A nanobody against a Pseudoalteromonas DUF3019 protein

An arginine stood out on one strand of this binding site, a positive charge beside a cluster of hydrophobic side chains. It belonged to our target, a DUF3019 domain-containing protein from Pseudoalteromonas sp. CIP111854.

The target sequence: MTLITHTTIKAGLVCIAILSHSNTHAANEPNQQLSVSPKQCTTLEQGQDCYIDLTINWQANITGNYCLYANTQRLQCWHNKNQGTLNQEFIMNEPTQIRLEQNQIMLQQVTIKYAWLYKRRVNKAVKWRMF

The starting nanobody, numbered sequentially along the chain: QVQLVESGGGLVQAGGSLRLSCAASRSKYGIKVMGWYRQAPGKQRELVADIDDDGTTIYADSVKGRFTIARDNAKNTAYLQMNSLKPEDTAVYYCNAAERIRLGKRLWGQGTQVTVSS

Every structure and binding outcome here was predicted by modelling, and none was measured.

That arginine, target Arg74, formed a salt bridge with Asp52 in the binder's CDR2 loop. From CDR3, Ile101 and Leu103 made backbone hydrogen bonds with target Ile91, and Leu103 sat against the target's cluster of Leu54, Ala70, Leu75, Phe90, Met92 and Thr96. Each variant was compared with the parent sequence, meaning the best binder up to that point.

The first variant changed Ile101 to Leu and Gly104 to Asp in CDR3. The isoleucine had rested on target Glu89, Phe90 and Ile91, and the glycine backbone had bonded to target Asn71 and Gln73. The changes seemed to hurt predicted binding badly. Asp104 lost those bonds and lay near target Asp49, suggesting charge repulsion, while Leu101 packed on target Gln88 instead.

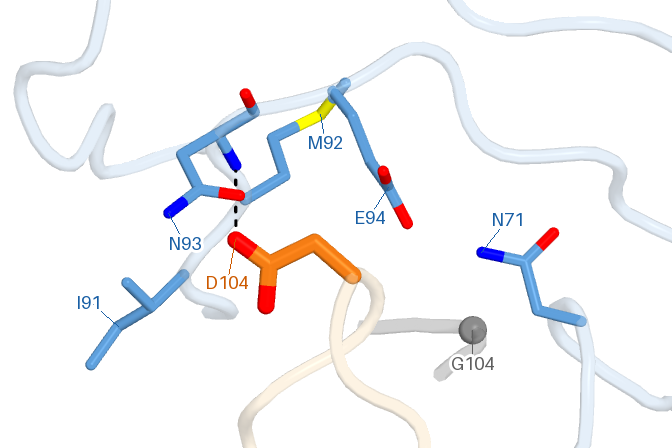
Gly104 to Asp, with the old binder overlaid on the new pose, the old residue gray, the new orange, and target Asn71, Met92, Asn93 and Glu94 blue. Each close-up shows one of several predicted models, with close polar atoms joined by dashes; the text goes by what most predictions agree on, which may be fewer bonds.

Ile101 to Leu was then paired with Lys105 to Arg. That CDR3 lysine had hydrogen-bonded to target Asn93 and leaned on Glu94. Predicted binding dropped. Leu101 kept the backbone bond without the packing, and Arg105 only grazed the target, so similar chemistry apparently could not substitute for shape.

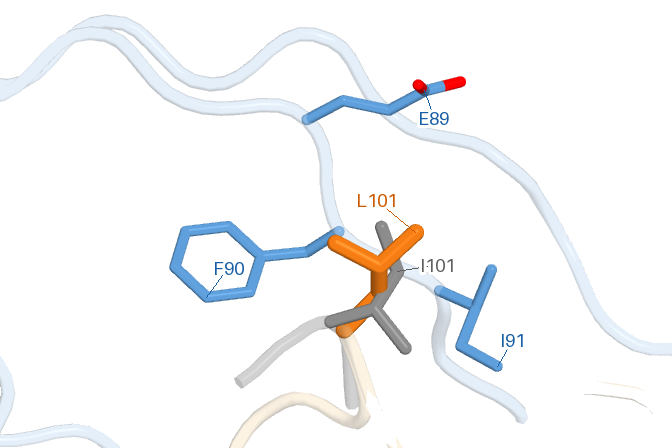
Ile101 to Leu beside target Glu89, Phe90 and Ile91.

Next came Ile58 to Val in CDR2 and Ala98 to Ser in CDR3. The isoleucine had brushed target Arg74, and the alanine had packed against target Gln73. In this variant the modelled hold was stronger, and both changes entered the parent sequence. Val58 lightly touched target Arg74 and Gln104, and Ser98 still met Gln73, differences too small to explain the gain.

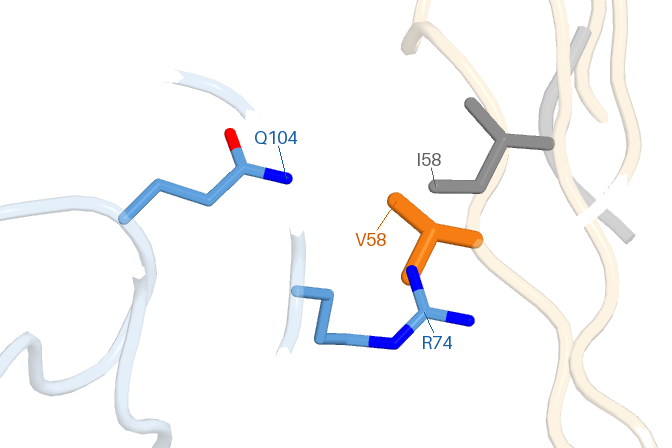
Ile58 to Val near target Arg74 and Gln104.

Ser98 to Thr, against target Gln73, was combined with Leu103 to Phe, in the hydrophobic cluster. Upon these changes, the complex was predicted to form far less readily. No reliable binding arrangement emerged, perhaps because the ring was too bulky for the leucine's space.

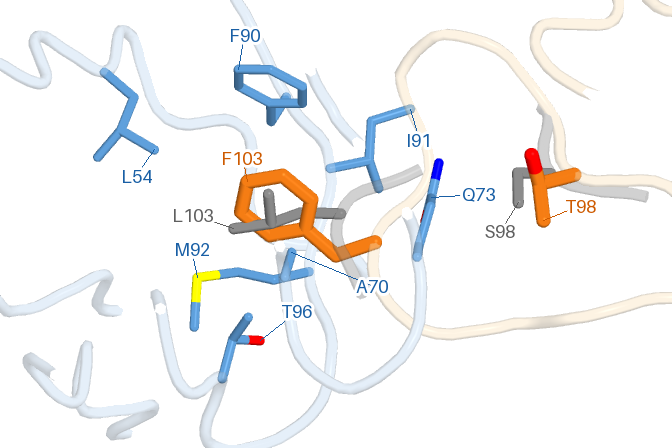
Leu103 to Phe and Ser98 to Thr with target Leu54, Ala70, Gln73, Phe90 and Met92.

Binding was evaluated for Asp52 to Trp with Leu103 to Gln. The aspartate by now only skimmed target Arg74, while the leucine still occupied the cluster. The pair hurt predicted binding severely, and the binder could not be placed with confidence. A polar amide plausibly suited those greasy surroundings poorly, although the tryptophan may have contributed.

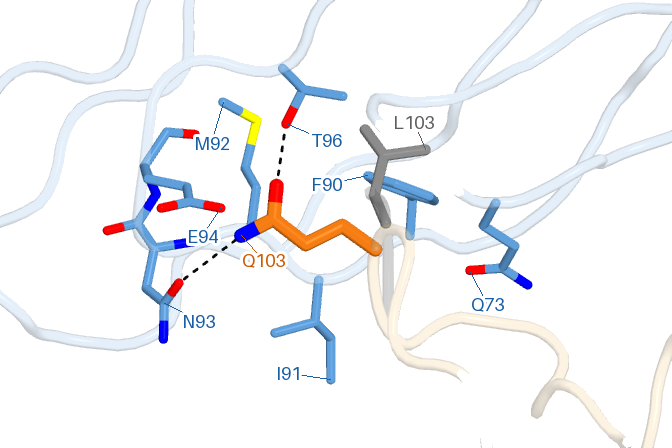
Leu103 to Gln among target Phe90, Ile91, Met92 and Thr96.

Another variant joined Leu103 to Phe with Val58 to Ile, restoring the original residue near target Arg74 and Gln104. These changes seemed to hurt greatly in the model, again leaving no trustworthy pose. Since the starting binder had accommodated Ile58, phenylalanine was the likelier cause.

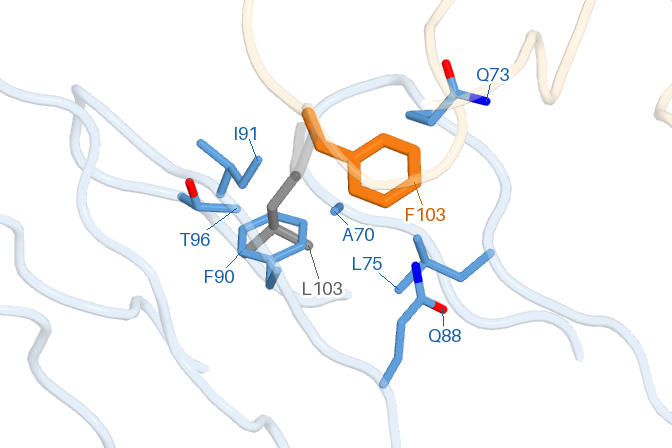
Leu103 to Phe among target Ala70, Leu75, Phe90 and Thr96.

Further along CDR3, Lys105 to Pro accompanied Arg106 to Gln. The lysine had engaged target Asn93 and Glu94, and the arginine had bonded to the backbone of target Thr72. Computed binding fell. Gln106 bonded to Thr72 and packed against it and Gln73, but Pro105 scarcely reached Glu94, and binder Leu103 lost target Leu54, Ala70 and Leu75. Proline's rigid backbone may have distorted the loop.

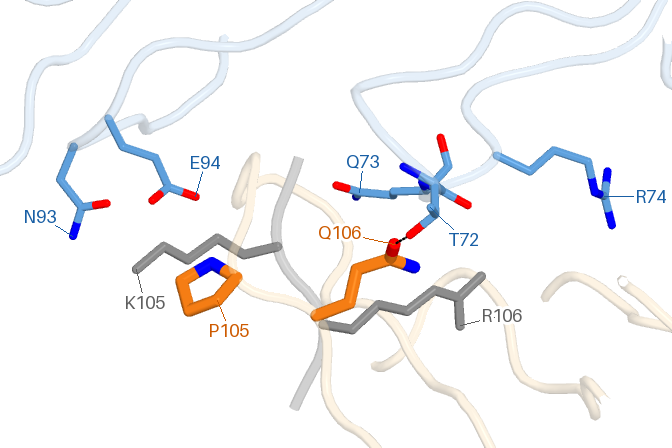
Arg106 to Gln and Lys105 to Pro with target Thr72, Gln73, Asn93 and Glu94.

Val33 to Tyr altered a CDR1 residue at the fringe of target Arg74, while Lys105 to Thr replaced the partner of target Asn93 and Glu94. In this variant the predicted hold was much weaker. Tyr33 gained hydrogen bonds to the target backbone at Arg74 and Leu75, but Thr105 made only faint contact, and binder Arg100 lost its backbone bond to target Gln88. The losses in CDR3 probably outweighed the gains.

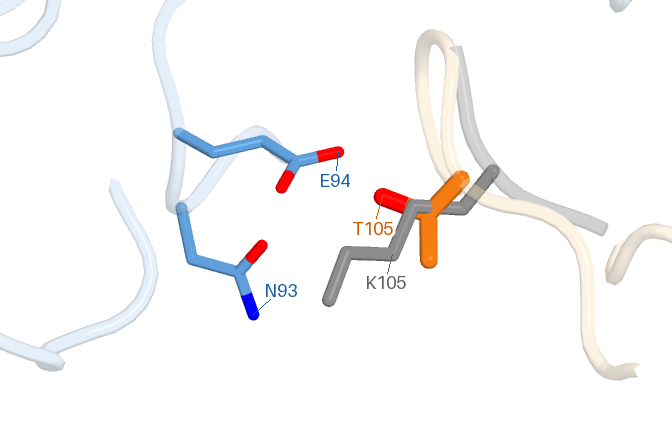
Lys105 to Thr beside target Asn93 and Glu94.

Asp50 to Glu in CDR2 and Arg102 to His in CDR3 both involved salt bridges, to target Arg74 and Asp49 respectively. With these changes, the modelled complex formed less readily. Glu50 kept its bridge, whereas His102 lost the other and settled against target Ile91. Histidine, shorter and mostly neutral, was presumably a poorer partner for an aspartate.

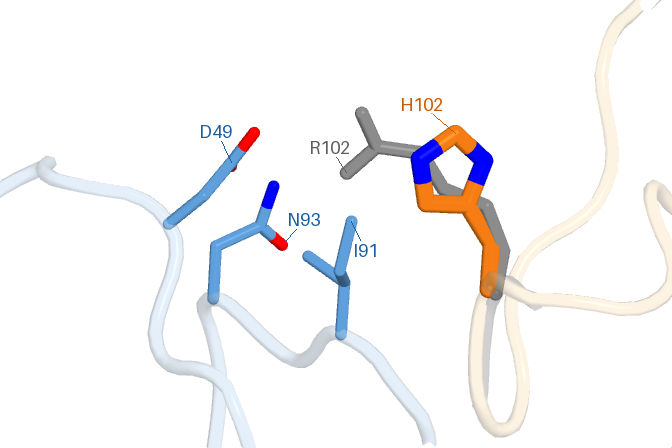
Arg102 to His with target Asp49, Ile91 and Asn93.

Binding was next evaluated for Ile101 to Val, where the parent sequence touched target Phe90 and Ile91, with Leu103 to Ile in the cluster. The pair hurt predicted binding greatly. Both backbone bonds survived, but Val101 lost target Phe90 and Ile103 lost target Leu54. This surface apparently demanded reach and shape as well as hydrophobicity.

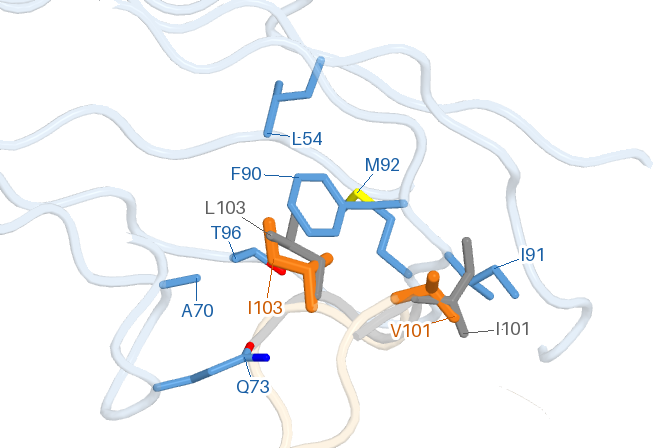
Leu103 to Ile and Ile101 to Val with target Leu54, Phe90, Ile91 and Met92.

Ile101 to Arg and Lys105 to Pro replaced side chains lying on target Phe90 and Ile91, and on target Asn93 and Glu94, respectively. The changes seemed very damaging to predicted binding. No dependable pose remained to explain why, though a charge on a hydrophobic surface and a stiffened loop were both plausible causes.

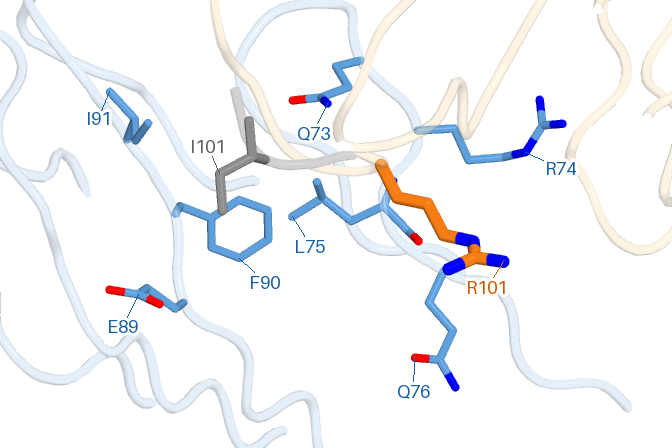
Ile101 to Arg, overlaid on the earlier design's pose, near target Glu89, Phe90 and Ile91.

Asp50 to Glu, at the bridge to target Arg74, returned with Arg106 to Lys, at the bond to target Thr72. Predicted binding stayed about level, and the parent sequence was retained. Glu50 kept the bridge, and Lys106 packed on Thr72 without the hydrogen bond. Glutamate thus looked tolerable, pointing to histidine as the liability in its earlier pairing.

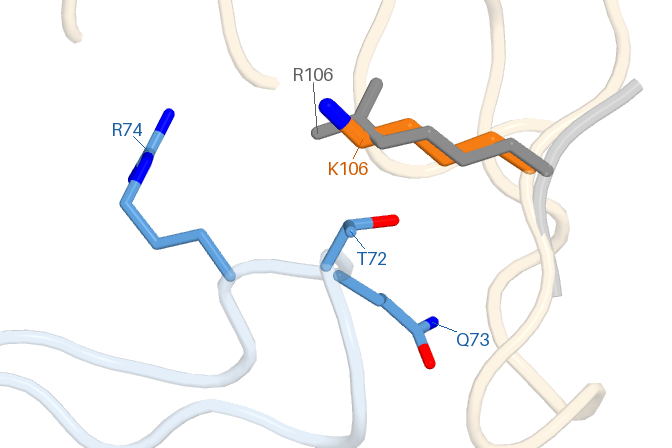
Arg106 to Lys beside target Thr72, Gln73 and Arg74.

Arg100 to Ser, where the CDR3 backbone had bonded to target Gln88, was tried with Lys105 to Pro, beside target Asn93 and Glu94. Here the computed hold was far weaker. The binder shifted, Ser100 found no lasting partner, and Pro105 kept only Glu94. Binder Leu103 lost target Leu54 and Met92, and binder Gly104 lost target Asn71, suggesting a disturbance through the whole loop.

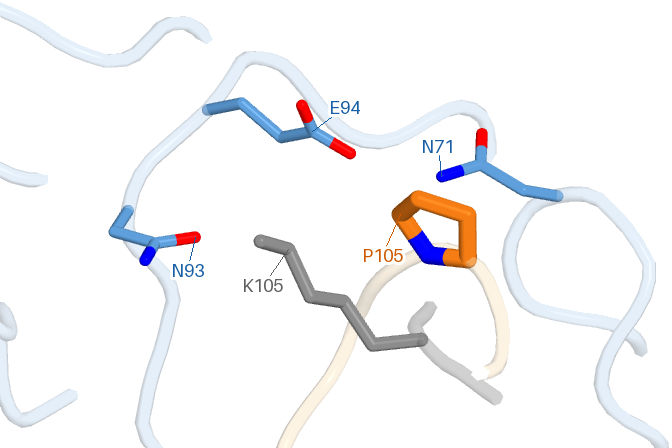
Lys105 to Pro with target Asn71, Asn93 and Glu94.

In CDR2, Asp52 to Trp and Val58 to Glu replaced residues that had only grazed target Arg74, the valine also brushing Gln104. Upon these changes, the complex was predicted to form less readily. Trp52 packed on Arg74 and binder Thr56 bonded to it, but Glu58 made no stable contact. Binder Ser98 and Arg102 lost target Gln73, and binder Arg100 lost target Gln88, so the CDR2 gains may have come at CDR3's expense.

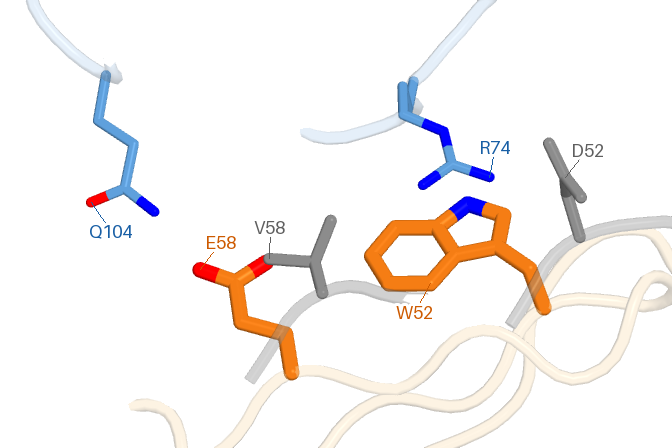
Asp52 to Trp and Val58 to Glu near target Arg74 and Gln104.

Binding was evaluated for Arg100 to His and Ile101 to Tyr, where the old residues had met target Gln88, Phe90 and Ile91. The pair hurt predicted binding. His100 lost the Gln88 bond, and Tyr101 kept only its backbone bond, perhaps because a flat ring could not nestle as isoleucine had. New contacts from binder Tyr29 to target Asp49 and Ile91 did not compensate.

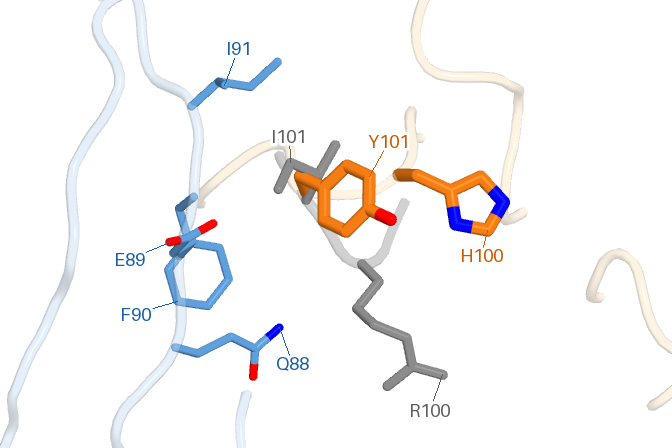
Ile101 to Tyr and Arg100 to His along target Gln88, Glu89, Phe90 and Ile91.

Tyr29 to Phe changed a CDR1 residue with no steady contact in the parent sequence, and Arg106 to Gln changed the partner of the target's Thr72 backbone. The changes seemed to help predicted binding, and both were kept. Phe29 remained unengaged, while Gln106 hydrogen-bonded to Thr72 and packed against it and Gln73. That snugger fit may explain the gain, and it suggested that proline had been the burden in the earlier Gln106 variant, though neither change was tested alone.

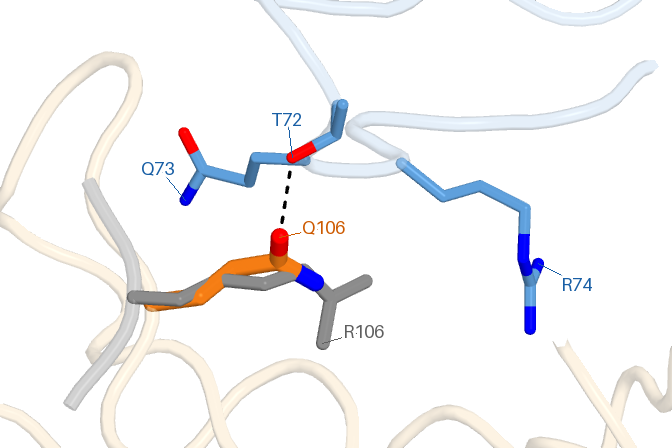
Arg106 to Gln beside target Thr72, Gln73 and Arg74.

That variant was the best overall, carrying Tyr29 to Phe, Ile58 to Val, Ala98 to Ser and Arg106 to Gln. It was predicted to bind far better than the starting nanobody, through a confidently modelled interface.

Its sequence: QVQLVESGGGLVQAGGSLRLSCAASRSKFGIKVMGWYRQAPGKQRELVADIDDDGTTVYADSVKGRFTIARDNAKNTAYLQMNSLKPEDTAVYYCNASERIRLGKQLWGQGTQVTVSS

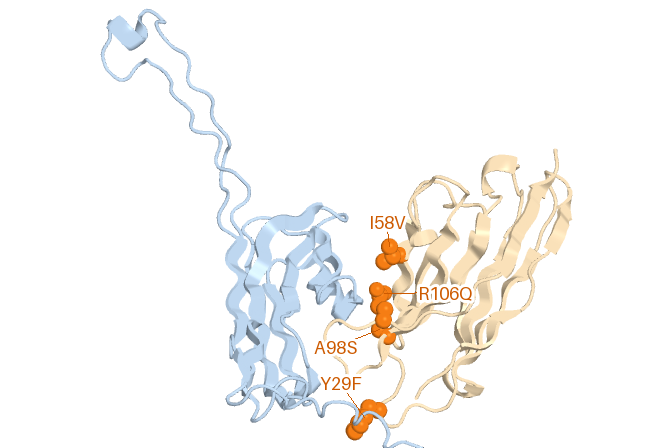
The final complex, with the target pale blue, the binder pale orange and side chains that differ from the start as orange spheres.

So what did this target want? Changes always came in pairs, so single-position lessons remained inferences. The predictions favored a CDR3 bonded to the backbone of target Ile91, with isoleucine at binder position 101 and leucine at 103 filling the hydrophobic cluster. Around that core they favored binder Arg100 with its backbone on target Gln88, Arg102 bridging target Asp49, a compact Gly104, Lys105 facing target Glu94, and Gln106 against target Thr72 and Gln73. Target Arg74 was best served by acidic residues at binder positions 50 and 52 with valines at 33 and 58, while a small binder Ser98 sat against target Gln73. The predictions disfavored variants with proline at 105, aspartate at 104, large rings at 33 or 52, or even closely related substitutes at 101 and 103.